The target is a bacterial NFACT RNA-binding domain-containing protein.

Target sequence: MMPEVFEYVLPGDWIVLAGKTDADNDRLSLKIAKSDDWWFHVRGMPGSHVILRAKKGVEPDRETLKRAAAIAAYHSKARNGGVVAVSCTQARYVSKPPGAKPGTVSIRKEIVLKVHPGIEER

Starting nanobody, numbered sequentially along the chain: QVQLVESGGGLVQAGGSLRLSCAASGYTSSIDWMGWYRQAPGKERELVAGIDTDDGSTYYADSVKGRFTISRDNAKNTVYLQMNSLKPEDTAVYYCAASPRGRPGDLYWGQGTQVTVSS

Co-folded model of the target and the binder:
Amino acid sequence: MMPEVFEYVLPGDWIVLAGKTDADNDRLSLKIAKSDDWWFHVRGMPGSHVILRAKKGVEPDRETLKRAAAIAAYHSKARNGGVVAVSCTQARYVSKPPGAKPGTVSIRKEIVLKVHPGIEER
Amino acid sequence: QVQLVESGGGLVQAGGSLRLSCAASGYTSSIDWMGWYRQAPGKERELVAGIDTDDGSTYYADSVKGRFTISRDNAKNTVYLQMNSLKPEDTAVYYCAASPRGRPGDLYWGQGTQVTVSS
Repeated sequence: MMPEVFEYVLPGDWIVLAGKTDADNDRLSLKIAKSDDWWFHVRGMPGSHVILRAKKGVEPDRETLKRAAAIAAYHSKARNGGVVAVSCTQARYVSKPPGAKPGTVSIRKEIVLKVHPGIEER
Repeated sequence: QVQLVESGGGLVQAGGSLRLSCAASGYTSSIDWMGWYRQAPGKERELVAGIDTDDGSTYYADSVKGRFTISRDNAKNTVYLQMNSLKPEDTAVYYCAASPRGRPGDLYWGQGTQVTVSS
């Protein structure tokens, strides 16, 4: 079953997907995301799981990562606030702890990006 | 396990100030974010302010920026919300929240403390 997502296209034709519900978030993060995709979630609050689709042989630059993180902040309780911290890792480091509620995952090897909530597409 | 205990709520006239406290106990080294939410009757719980417990960076909702200040006493595992220039629309139950490391968006919650701002 395909999750319901918001889809965005960033400069350089990077594709970003944001889950709509807790179940969509689980499906997106654990079934749809591929190992090298980038995963984003705001720290300290509810929000969408956000995936930046990897491209073969191309690493996203920091600005591309920050734009994806800003989308995660936009799809969160921080939407109407200032700079917010967003956890970023690759999807291979995202897992579902036994018994965790829908939308709750565990992550490793995170970096933290500080961003304003917002959507800046091409 | 982390437990959060709030204090400092009450009744205050518009323009007044209150300071909320939230003491964390238990496995507090497993927490990387603490913050304050509020919920007025019939409304959704909203994030008011947050603080990263590693580097001290802060977040504020636009509705409180310039009036509220979040801070942390690292030695006591306590966060504070200084609320100045209070308005009737700030009336709500204020909840302390904390996030475990490696589980972004998962939260421990306090019991809540009532703040009532009379006009």

All structures here are computed, and each change in binding reflects how a prediction model rates that variant's interface, not a measurement.

The first mutant changes S to T at position 57, in the nanobody's CDR2, and predicted binding stays about the same. S57 forms a hydrogen bond with the target's K114. Threonine keeps that bond and adds some nonpolar contact with the lysine, to no evident benefit. The starting design remains the parent, the best design so far and the one that receives the next mutation.

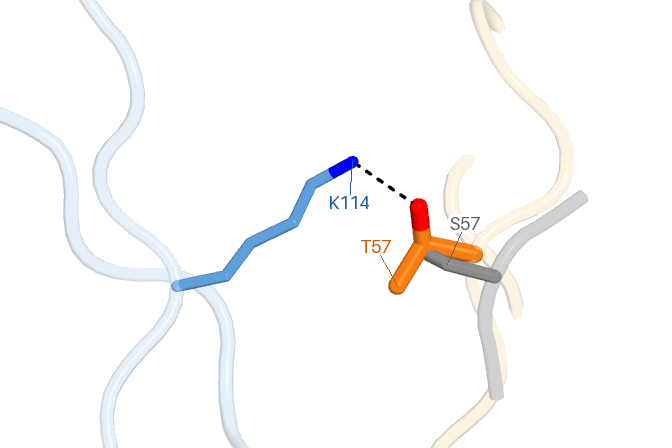
S to T at position 57, with the old side chain in gray, the new one in orange and the target's K114 in blue. Dashes in these pictures mark polar contacts in a single prediction; only those that persist from model to model count as bonds in the text.

Y to F at position 59, also in CDR2, leaves predicted binding essentially unchanged. Both rings lie against the target's A78 and G81. The two residues differ only by a hydroxyl, so that group seems to add little in this parent, which keeps its tyrosine.

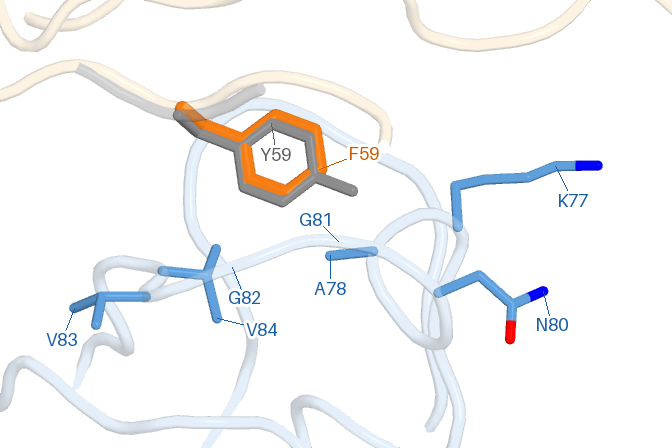
Y to F at position 59, beside the target's K77, A78 and N80 through V84.

G to F at position 105, in CDR3, is predicted to diminish binding sharply. The glycine only grazes the target's H41, V42, G44, M45 and P46, and with phenylalanine the model cannot place the nanobody reliably. A glycine this close to so many residues probably has no room for a large ring, so light contact need not mean free space.

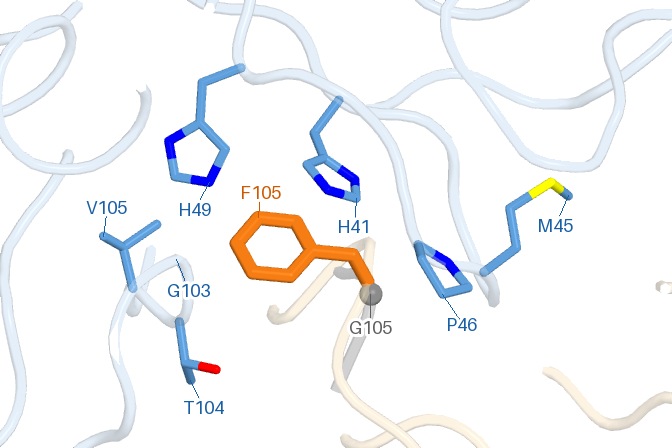
G to F at position 105, laid onto the parent's pose near the target's H41, M45, P46 and T104.

Changing G to E at position 102, in CDR3, gives a poorer predicted binder. The backbone hydrogen bond with the target's I107 survives. Nearby, the nanobody's R101 gains contact with the target's E110, while its R103 loses contact with the target's P97. The loop appears to readjust, perhaps because it relies on glycine's small size or flexibility.

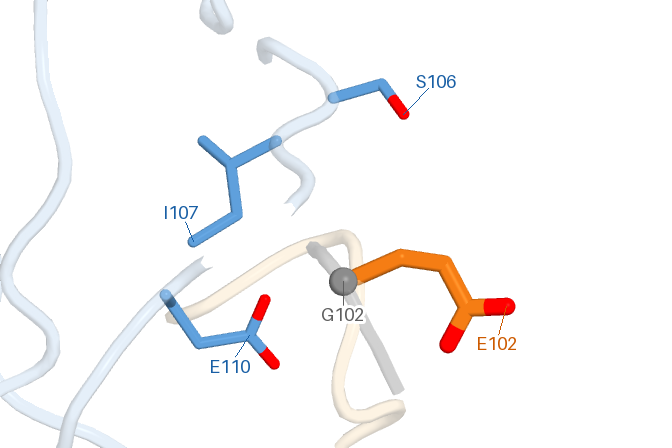
G to E at position 102, with the target's S106, I107 and E110.

Y to N at position 59 is predicted to diminish binding. Tyrosine covers the target's A78 and G81, whereas asparagine reaches only G81. Since phenylalanine was tolerated, the likely loss is the broad, flat ring, which suits a surface made of small residues and exposed backbone.

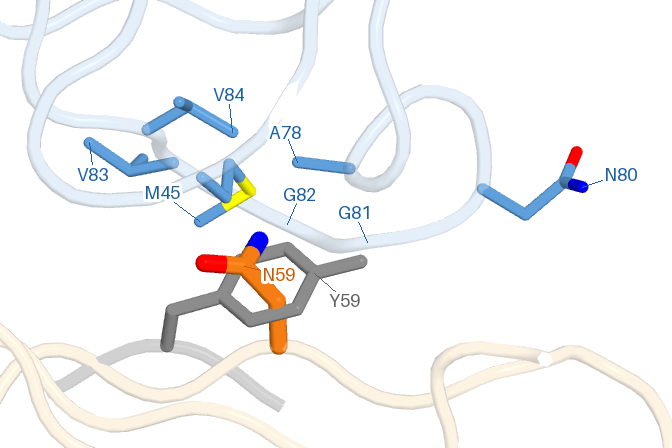
Y to N at position 59, with the target's M45, A78 and N80 through V84.

With S to Y at position 57, the mutant is neither a better nor a poorer predicted binder. The hydrogen bond to the target's K114 gives way to ring contacts with V83 and K114. One interaction may offset the other, or the position may simply matter little. The serine stays.

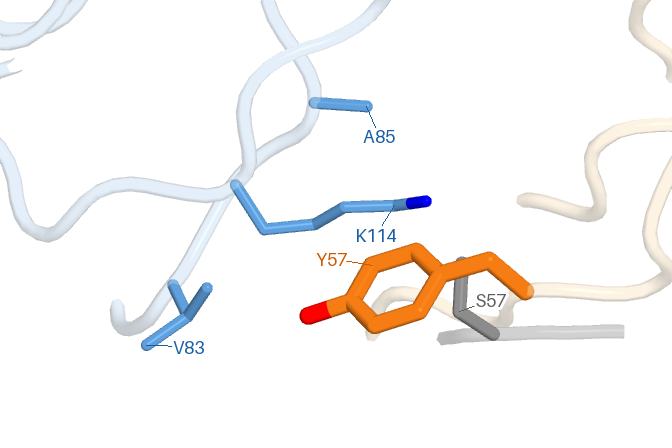
S to Y at position 57, with the target's V83, A85 and K114.

D to E at position 52, in CDR2, is predicted to boost binding. Aspartate already forms a salt bridge with the target's R43. Glutamate, one methylene longer, keeps the bridge and also rests against R43 and the target's A85, although the nanobody's D32 gives up some contact with R43. The extra reach plausibly lets one side chain supply both the charge and a closer fit. This mutant becomes the parent.

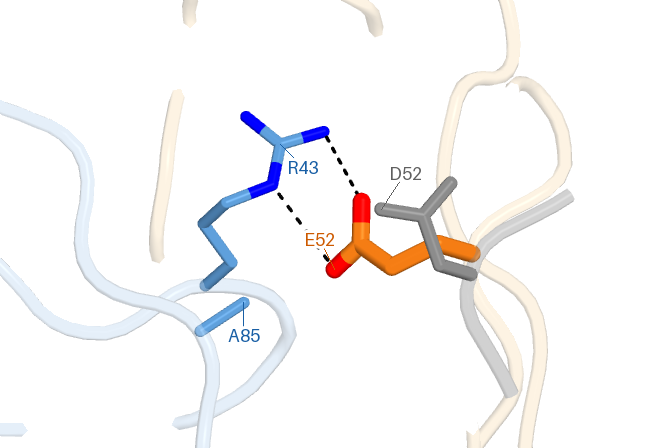
D to E at position 52, with the target's R43 and A85.

P to N at position 104, in CDR3, makes a far poorer predicted binder. The proline nestles against the target's W39, H41 and I107, and the asparagine mutant has no dependable predicted binding arrangement. Proline offers a compact nonpolar ring to these aromatic and aliphatic side chains, and it also stiffens the loop. A polar, more flexible residue probably sacrifices both advantages.

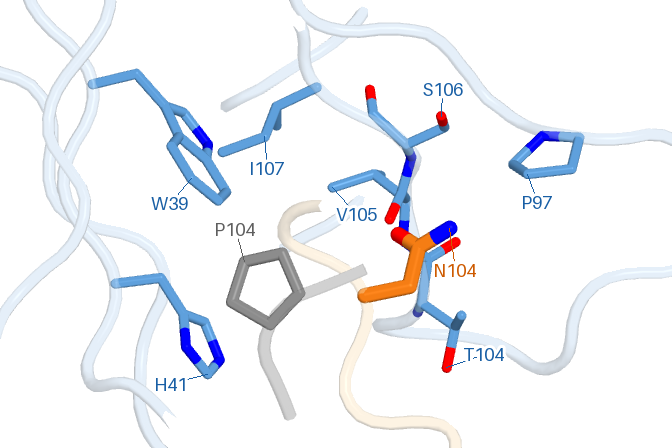
P to N at position 104, laid onto the parent's pose near the target's W39, H41, P97 and I107.

G to W at position 102 is predicted to diminish binding greatly. Glycine's backbone pairs with that of the target's I107, but with tryptophan the model finds no convincing complex. Taken with the glutamate result, this suggests that a side chain here disturbs the loop's approach to the target, and a bulky one more so.

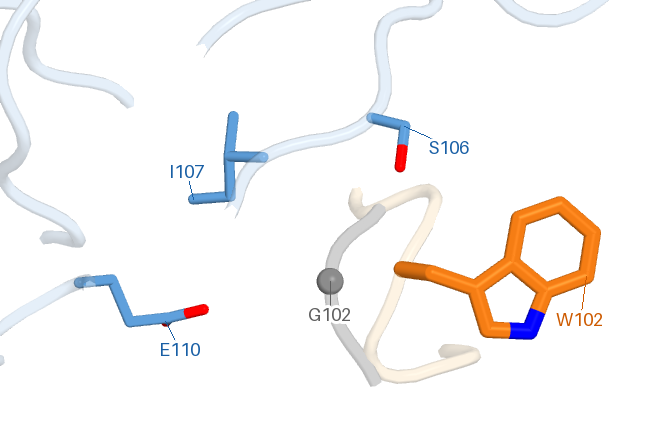
G to W at position 102, laid onto the parent's pose beside the target's S106, I107 and E110.

A much poorer predicted binder results from E to R at position 52. Glutamate pairs with the target's R43 and touches A85, while the arginine mutant cannot be positioned with confidence. The mutation removes a salt bridge and sets one positive charge against another, which is the likely cause. Both acidic residues fit here, so the sign of the charge seems essential.

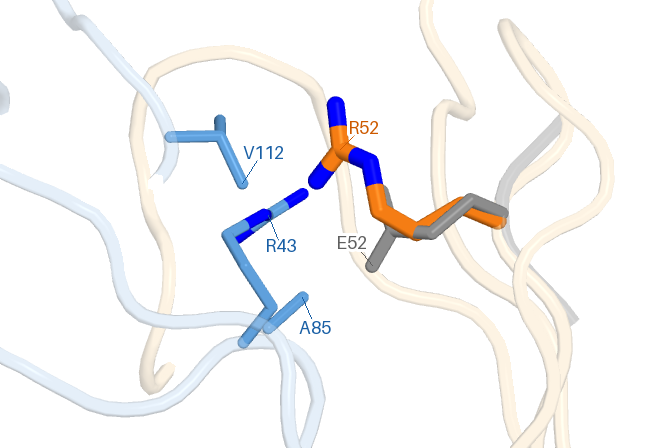
E to R at position 52, with the target's R43, A85 and V112.

Y to R at position 59 is predicted to diminish binding. In this parent the tyrosine touches the target's A78, G81 and V84. Arginine retains A78 and V84 but misses G81, and the nanobody's framework residue L47 loses contact with the target's M45. A long, flexible, charged side chain seems an incomplete substitute for the ring.

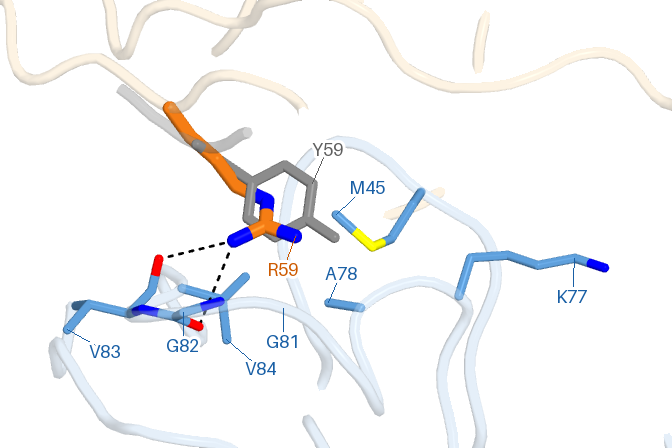
Y to R at position 59, with the target's M45, K77, A78 and G81 through V84.

T to K at position 58, in CDR2, has no appreciable effect on predicted binding. Either residue only brushes the target's V83, so the added length and charge appear to find no partner. The parent keeps its threonine.

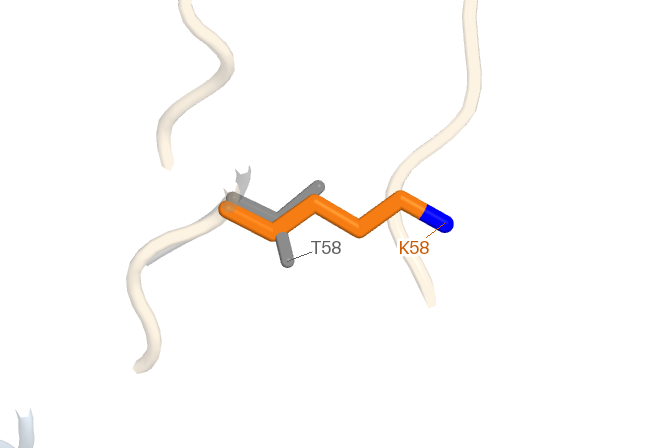
T to K at position 58, with no target residue close enough to be drawn.

L to Q at position 107, in CDR3, yields a better predicted binder. Leucine merely rests against the target's G44, whereas glutamine forms a hydrogen bond with its backbone, and the nanobody's Y37 loses its own bond to that backbone. A target glycine exposes its peptide groups, which plausibly suits an amide better than a hydrocarbon.

Contacts also grow farther away. The nanobody's Y59 gains a hydrogen bond to the backbone of the target's A78 and a contact with G82, and its Y60 pairs backbone to backbone with G82. The gain may therefore owe as much to a subtle reseating of the nanobody as to the glutamine's bond. This mutant, carrying both E52 and Q107, is the new parent.

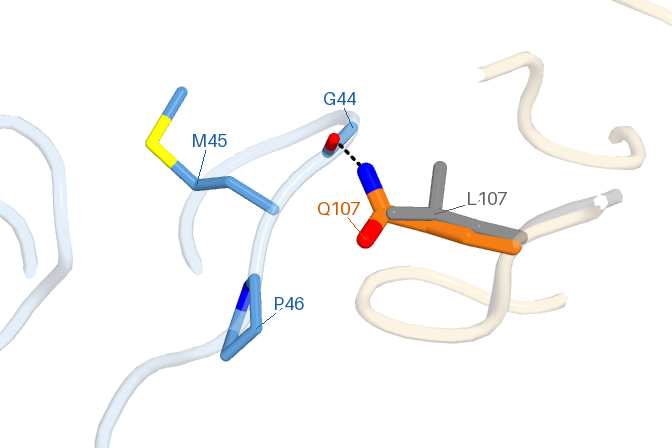
L to Q at position 107, with the target's G44, M45 and P46.

Y to L at position 59 is predicted to diminish binding severely. The tyrosine now bonds to the backbone of the target's A78 and spreads over A78, G81, G82 and V84, and leucine keeps only a contact with A78. The nanobody's Y60 loses its bond to G82 and its D62 loses contact with G81, which a new backbone bond from its P104 to the target's G44 does not make up for. Being hydrophobic is apparently not enough without the ring's shape and reach.

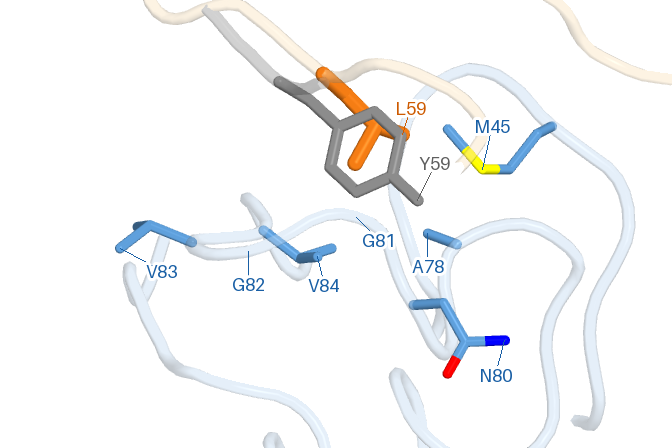
Y to L at position 59, with the target's M45, A78 and N80 through V84.

The mutant with S to D at position 99, in CDR3, is a far poorer predicted binder. Serine sits at the fringe of the target's G44 and M45. Aspartate touches the target's K77 and forms salt bridges with K77 and R79, but the whole nanobody is bound in a different pose. Those bridges are not additions to the parent's interface, and they seem a poor trade for the original fit.

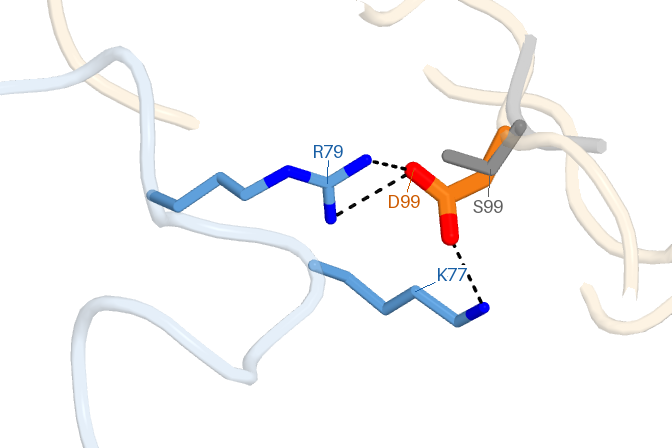
S to D at position 99, with the parent laid onto the new pose and the target's K77 and R79 drawn.

Y to E at position 59 is predicted to diminish binding drastically. Tyrosine's hydrogen bond and broad contact with the target's A78, G81, G82 and V84 give way to a complex the model cannot settle on. Glutamate lacks the ring and would bring a charge to a largely uncharged patch. Of the replacements tried here, only the aromatic one holds up.

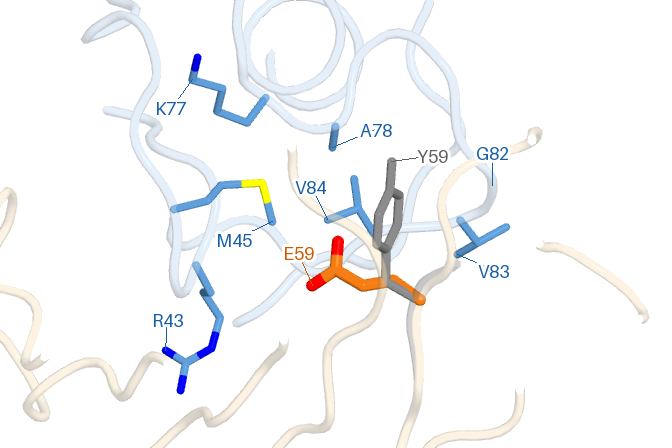
Y to E at position 59, laid onto the parent's pose near the target's K77, A78, G82 and V84.

The best design overall carries two mutations, D to E at position 52 and L to Q at position 107. It is a better predicted binder than the starting nanobody, and its interface is modelled with confidence.

Final sequence: QVQLVESGGGLVQAGGSLRLSCAASGYTSSIDWMGWYRQAPGKERELVAGIETDDGSTYYADSVKGRFTISRDNAKNTVYLQMNSLKPEDTAVYYCAASPRGRPGDQYWGQGTQVTVSS

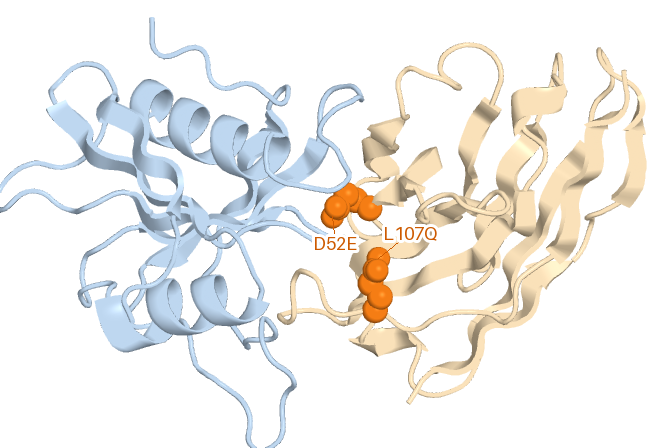
The final complex, with the target in pale blue, the nanobody in pale orange and the side chains that differ from the start as orange spheres.

Against this target, the predictions favor an acidic residue at nanobody position 52, preferably glutamate, to pair with the target's R43. The nanobody's D32 and D55 add salt bridges to the target's R43 and K114, though neither was varied. Position 59 calls for an aromatic ring over the target's A78, G81, G82 and V84. Phenylalanine matched tyrosine there, but was tried only before the hydrogen bond to A78 appeared. Positions 57 and 58 tolerate the changes tried without gaining from them.

In CDR3, the predictions favor glutamine at 107 to bond with the backbone of the target's G44, proline at 104 against the target's W39, H41 and I107, and glycine at 102 and 105, where the loop runs close to the target. They disfavor bulk at either glycine, glutamate at 102, a positive charge facing R43, a nonaromatic residue at 59, and an aspartate at 99 whose salt bridges come with a different pose.